Side-chain chemistry of a minibinder against Avd

A binder for this helical site on Avd, a protein of bacterial diversity-generating retroelements, had to solve a mixed chemical problem. Leucines, valines and phenylalanines lay among acidic and basic side chains, so covering the nonpolar surface risked taking water away from charges that needed it.

The target sequence: MSACRPRTGQSHRRNAGRRGSRARRERNDEEQDKLVILTRCFDLLAWLVPKSETFPRAHRHTVVQRLVDSALDFQELLFRARKATGTTRRQRLQEADARLDQLRLYLRLAHHWHWLNDGQYEHVGRLVAELGRLLGGWVRQESERRSTPG

The starting minibinder, 91 residues long: MSEETKKVLKAYNEFMEKLEKMADKKDPKDIISFFFDFLEELSNMLYGLKKAGKYGKADEKEPSTVEIIFKVFLEAQKRVLEILEEKRKKE

Backbone model:
Amino acid sequence: MSACRPRTGQSHRRNAGRRGSRARRERNDEEQDKLVILTRCFDLLAWLVPKSETFPRAHRHTVVQRLVDSALDFQELLFRARKATGTTRRQRLQEADARLDQLRLYLRLAHHWHWLNDGQYEHVGRLVAELGRLLGGWVRQESERRSTPG
Amino acid sequence: MSEETKKVLKAYNEFMEKLEKMADKKDPKDIISFFFDFLEELSNMLYGLKKAGKYGKADEKEPSTVEIIFKVFLEAQKRVLEILEEKRKKE
């Protein structure tokens, strides 16, 4: 029993001014979406960095370092992408996607080696999946921006 | 308190002071951009700690610099979201 959305002529006149505000609101929504992906990066790091310190010390300067670096590099590339435009921005987003793939690989290895239990792996998997969806949305926005110059 | 922790707290205090001064005067986009600059500063500090090998030195009675970075992130985020919500209601 989904709600119907009635429309009236009175709302139409008020919506004319709202169309200008809605366009500004849509650009604010884009900036808020970029804020979301960056804050989710911090959420991931806030969990991952302390957790990585529980991994075996014999691997700290090899596999564990690469795991954490993938996440840190991902975050840095998003900051660079926000500051860039055009082709440079798209390159930074592609590099970020590659770092996210590297992170997924190392998290799977950490799970395989029992450095992460099933619950921990599922938790971080949800964080990484959300980052992937947000990145995909940003990449899609950049494709639409390229199709409509300016 | 370590020198790194003092830098984090100084950056946080300066951010929060400026944030409160701009809260009523600036558009949400400017507030978000200012928060992005702060997040980038925290990210640079975190990366610097990693490069220096200072991630995991925590006294049980004193939080590490890494823990403080994430704590000030959460506090800054909370305040920014409150301000943005207040501005949305006035629109």

Every structure and effect on binding here was a computed estimate, plausible but never measured. Each step altered the best design so far, called the reference, and substitutions were carried forward only where stated.

Step 1. Benchmarked against the starting reference, the glutamate 40 to proline variant ranked far lower for predicted binding. Glu40, in the binder's second helix, had rested on target Phe79 and formed a salt bridge with Lys83. The variant could not be placed reliably. Proline lacks both the charge and a backbone amide hydrogen, so it may have disturbed the helix as well.

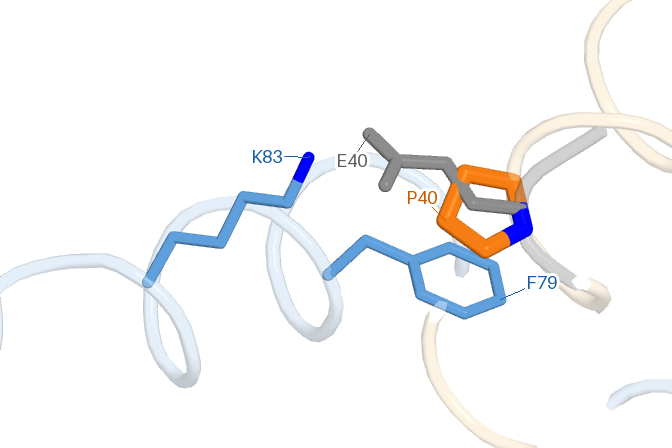
Glutamate 40 to proline, overlaid on the earlier pose, with the old side chain gray, the new one orange, and target Phe79 and Lys83 blue. These views use one predicted model apiece and draw its polar contacts as dashes; the description keeps to bonds found in a majority of the models.

Step 2. The variant combining phenylalanine 35 to methionine, glutamate 40 to phenylalanine and glutamate 91 to valine showed poorer predicted binding. Binder Phe35 had covered target Leu35 and Thr39, while the terminal Glu91 had no lasting contact. Losing that ring or the charge at 40 could have mattered, but the pose was uncertain and the effects inseparable.

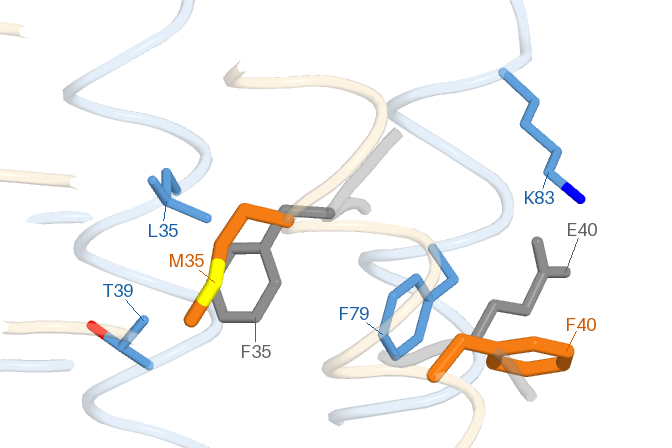
Glutamate 40 to phenylalanine and phenylalanine 35 to methionine, with target Leu35, Thr39, Phe79 and Lys83.

Step 3. Modelling suggested that glutamate 40 to serine, phenylalanine 73 to valine and arginine 88 to isoleucine together greatly loosened binding. In the binder's third helix, Phe73 had touched target Thr39 and Phe42, whereas Arg88 had no steady partner. The acid at 40 was again missing, but no dependable pose emerged and no single substitution could be blamed.

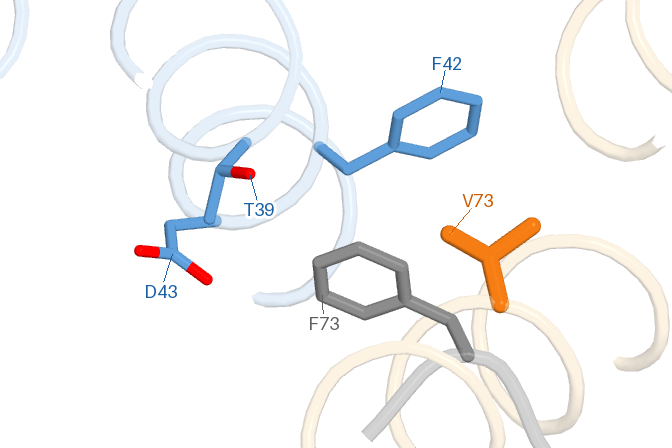
Phenylalanine 73 to valine, with target Thr39, Phe42 and Asp43.

Step 4. With serine 33 changed to glutamine, the binder was expected to bind about equally well. Both residues hydrogen-bonded from the second helix to target Arg82, so the longer amide apparently did the same job. Shifts elsewhere, including a new salt bridge from binder Lys50 to target Asp73, brought no net advantage.

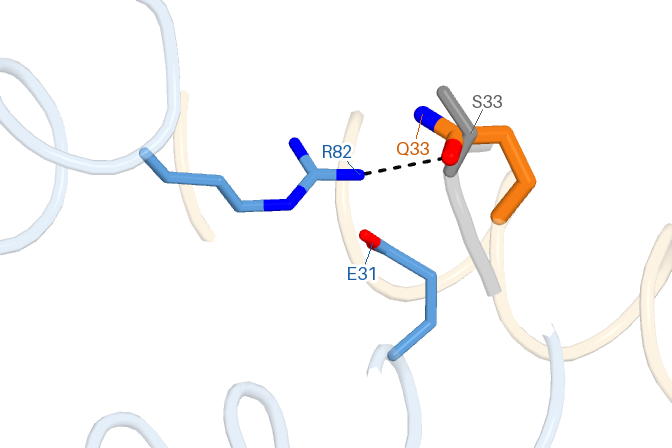
Serine 33 to glutamine, with target Glu31 and Arg82.

Step 5. For phenylalanine 73 to glutamine, predicted affinity improved over the reference. Glutamine kept the contact with target Phe42 and gave up Thr39. The contacts alone did not explain the gain, although the ring may have been too bulky here. Gln73 was carried forward.

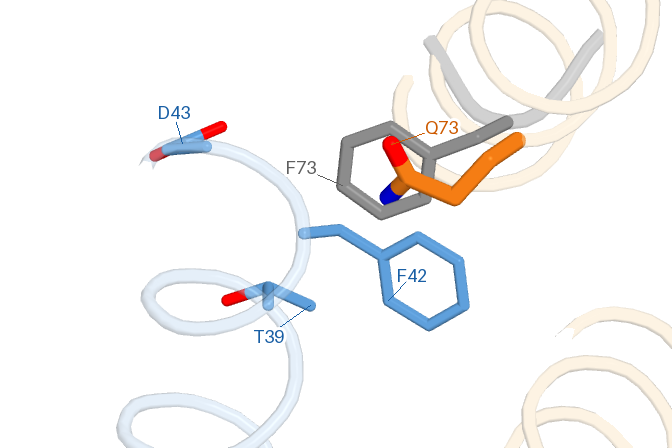
Phenylalanine 73 to glutamine, with target Thr39, Phe42 and Asp43.

Step 6. Against the updated reference, isoleucine 32 to methionine ranked far higher for predicted binding. Near the start of the second helix, Ile32 had touched only target Glu31 in that reference; methionine reached Leu35 too. Its longer, flexible side chain probably fitted this nonpolar patch better. Binder Asp37 also gained a salt bridge with target Arg82, and binder Tyr55 met target Glu53. Met32 was retained.

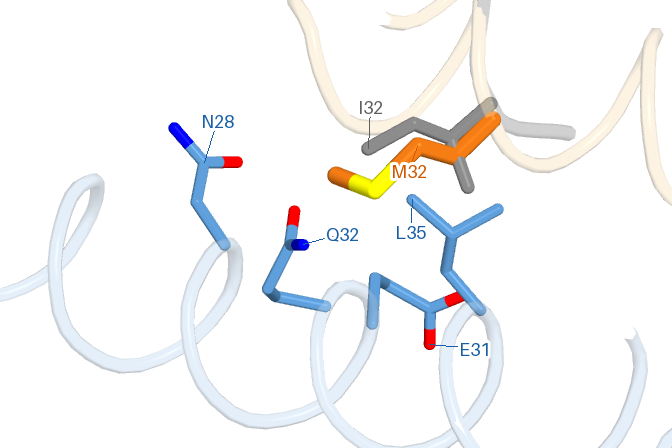
Isoleucine 32 to methionine, with target Asn28, Glu31, Gln32 and Leu35.

Step 7. The serine 43 to leucine variant showed poorer computed binding. Ser43, in the second helix, had lain against target Gln75 and Phe79, hydrogen-bonding to the former. Leucine added contacts with target Leu72 and Glu76 but lost that bond. Covering polar groups without offering them a partner probably cost more than the extra packing returned, even with new hydrogen bonds from binder Tyr47.

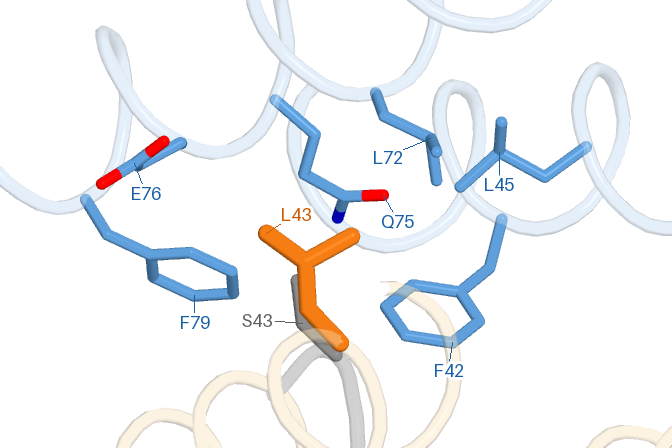
Serine 43 to leucine, with target residues including Leu72, Gln75, Glu76 and Phe79.

Step 8. The model suggested that glutamate 40 to isoleucine loosened binding greatly, and it gave no trustworthy pose. Isoleucine could not replace the salt bridge to target Lys83, and its branching close to the backbone may have suited the helix poorly.

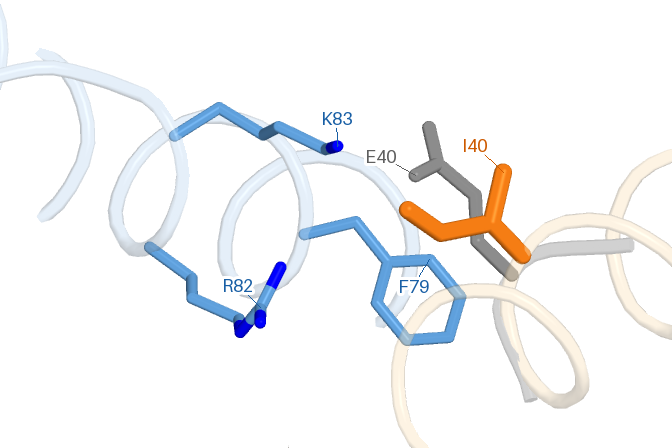
Glutamate 40 to isoleucine, with target Phe79, Arg82 and Lys83.

Step 9. With glutamate 40 changed to leucine, the binder was predicted to bind worse. Leucine still rested on target Phe79 but could not pair with Lys83, and binder Asp37 switched from target Arg82 to that lysine. Nonpolar contact alone seemed insufficient beside these basic residues. The milder penalty than with isoleucine was consistent with leucine's greater preference for helices.

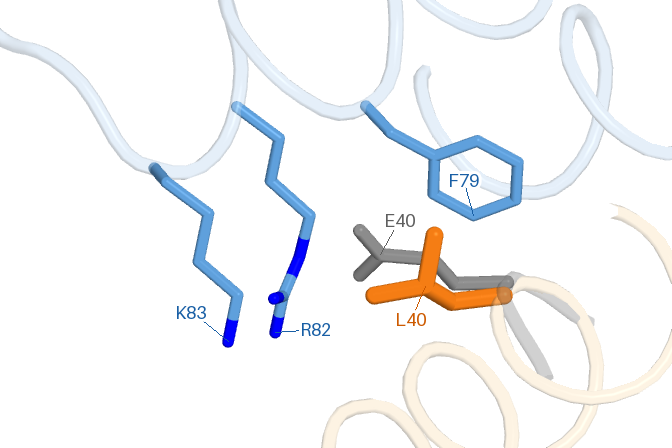
Glutamate 40 to leucine, with target Phe79, Arg82 and Lys83.

Step 10. For lysine 29 to alanine, phenylalanine 36 to leucine and tyrosine 55 to phenylalanine together, computed affinity improved over the reference. Lys29 had touched target Glu31; alanine instead met Arg27 and Asn28, hydrogen-bonding to the latter through its backbone. Leu36, also in the second helix, kept the ring's contacts with target Lys34, Leu35, Leu38 and Arg82. In the binder's loop, Phe55 stayed on target Val49 and exchanged Glu53 for Val68. Removing a positive charge near Arg27 or matching the loop to two valines could have helped, but neither was tested alone. All three substitutions entered the reference.

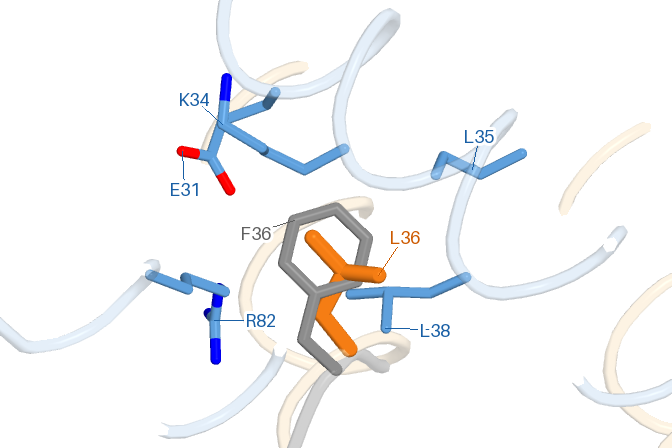
Phenylalanine 36 to leucine, with target Glu31, Lys34, Leu35, Leu38 and Arg82.

Step 11. Compared with that reference, glutamine 73 to alanine ranked about equally for predicted binding. Even a methyl group reached target Phe42. This suggested that the gain in step 5 owed more to removing the ring than to adding an amide. Gln73 stayed.

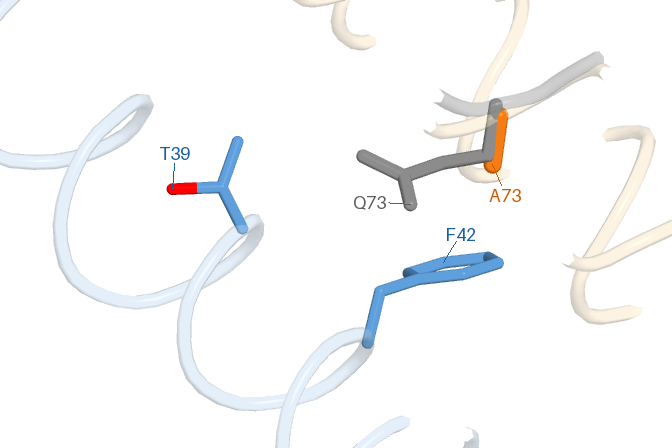
Glutamine 73 to alanine, with target Thr39 and Phe42.

Step 12. The methionine 32 to aspartate variant showed poorer modelled binding. Met32 had by now spanned target Asn28, Glu31, Gln32 and Leu35. Aspartate still touched Glu31 and Leu35 and hydrogen-bonded to the backbone of Gln32, but a short, charged side chain was probably ill suited between another acid and a leucine.

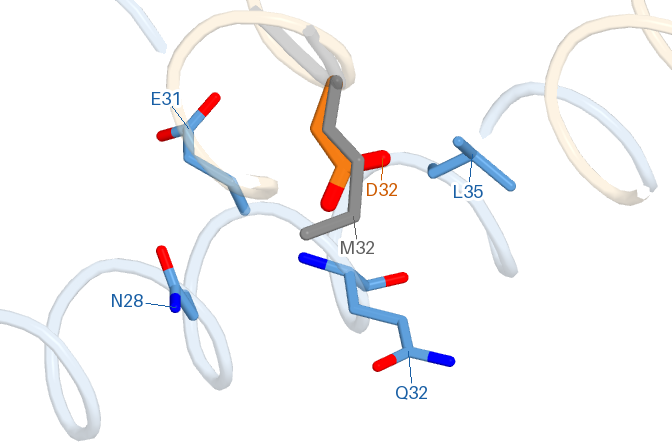
Methionine 32 to aspartate, with target Asn28, Glu31, Gln32 and Leu35.

Step 13. The modelled complex suggested that proline 28 to tyrosine, methionine 32 to isoleucine and tyrosine 47 to lysine together left binding essentially unchanged. Pro28 had only grazed target Asn28; tyrosine lay against it and hydrogen-bonded to target Gln32, while Ile32 lost methionine's contact with Asn28. Further along the second helix, Tyr47 had touched target Leu72 and hydrogen-bonded to Asp73; lysine kept Leu72 and formed salt bridges with Asp73 and Glu76. These gains may have offset the loss of methionine and of a salt bridge from binder Asp27 to target Arg24.

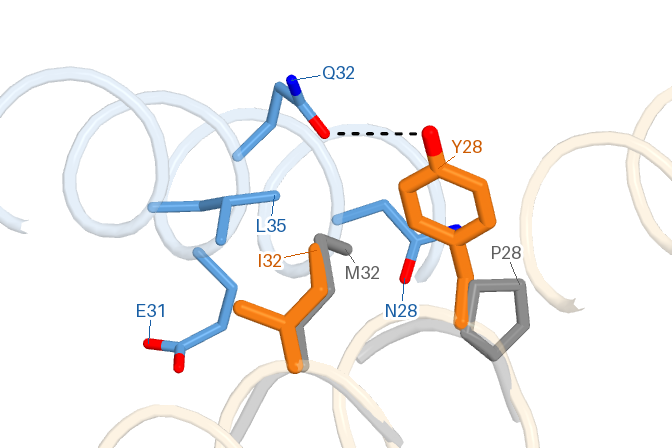
Methionine 32 to isoleucine and proline 28 to tyrosine, with target Asn28, Glu31, Gln32 and Leu35.

Step 14. With alanine 58 changed to histidine, the binder was expected to bind about as well as before. Neither side chain made a lasting target contact from this loop position, which probably explained the tolerance.

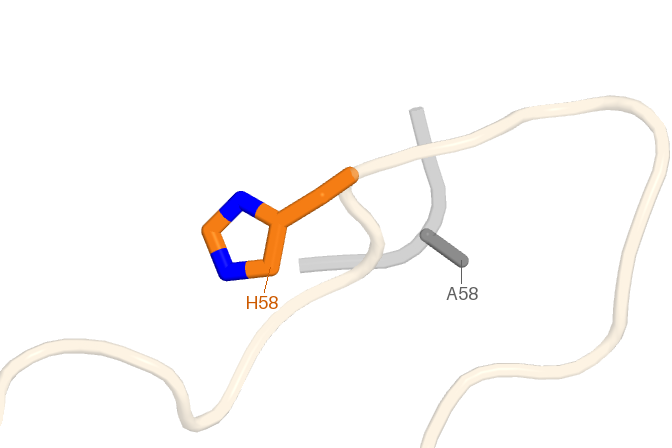
Alanine 58 to histidine, with the old binder overlaid on the new pose and no target residue close enough to draw.

Step 15. For glutamate 40 to aspartate, lysine 50 to valine and lysine 57 to leucine together, predicted affinity did not clearly depart from the reference. Asp40 kept target Phe79 but lost the bridge to Lys83. Lys50 had touched target Val68 and Leu72 and paired with Asp69; valine kept only Leu72, while binder Lys51 took over the pairing. In the loop, Leu57 reached target Glu53, where lysine had made no steady contact. The Lys83 bridge was thus dispensable in this combination, perhaps because a negative charge remained nearby or the other changes compensated.

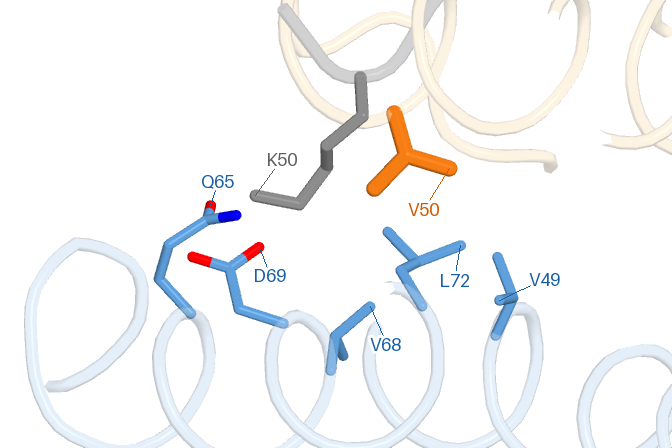
Lysine 50 to valine, with target Val49, Gln65, Val68, Asp69 and Leu72.

The best design was the reference from step 10, which ranked far above the start for predicted binding and had a confidently modelled interface. It differed from the start at Ala29, Met32, Leu36, Phe55 and Gln73.

Its sequence: MSEETKKVLKAYNEFMEKLEKMADKKDPADIMSFFLDFLEELSNMLYGLKKAGKFGKADEKEPSTVEIIFKVQLEAQKRVLEILEEKRKKE

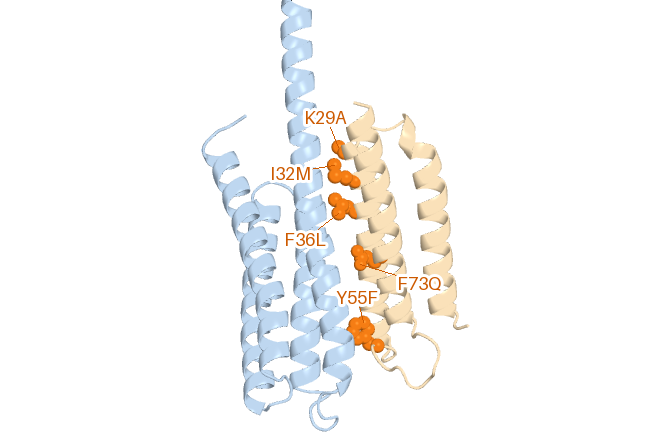
The final complex, with the target pale blue, the binder pale orange, and side chains that differ from the start as orange spheres.

The predictions favored an interface carried mainly by the binder's second helix. A long, flexible, nonpolar methionine at 32 joined binder Phe35 and Leu36 around target Leu35. Binder Leu39, Leu42 and Phe70 covered target Phe42, although these were never varied, and position 73 beside them suited glutamine or alanine. Ala29, Leu36 and Phe55 were favored as a set.

Around this nonpolar core, the predictions favored an acidic residue at 40 near target Lys83 and a small hydrogen-bonding residue at 43 facing target Gln75. They argued against proline or hydrophobic side chains at 40, leucine at 43, aspartate at 32 and phenylalanine at 73.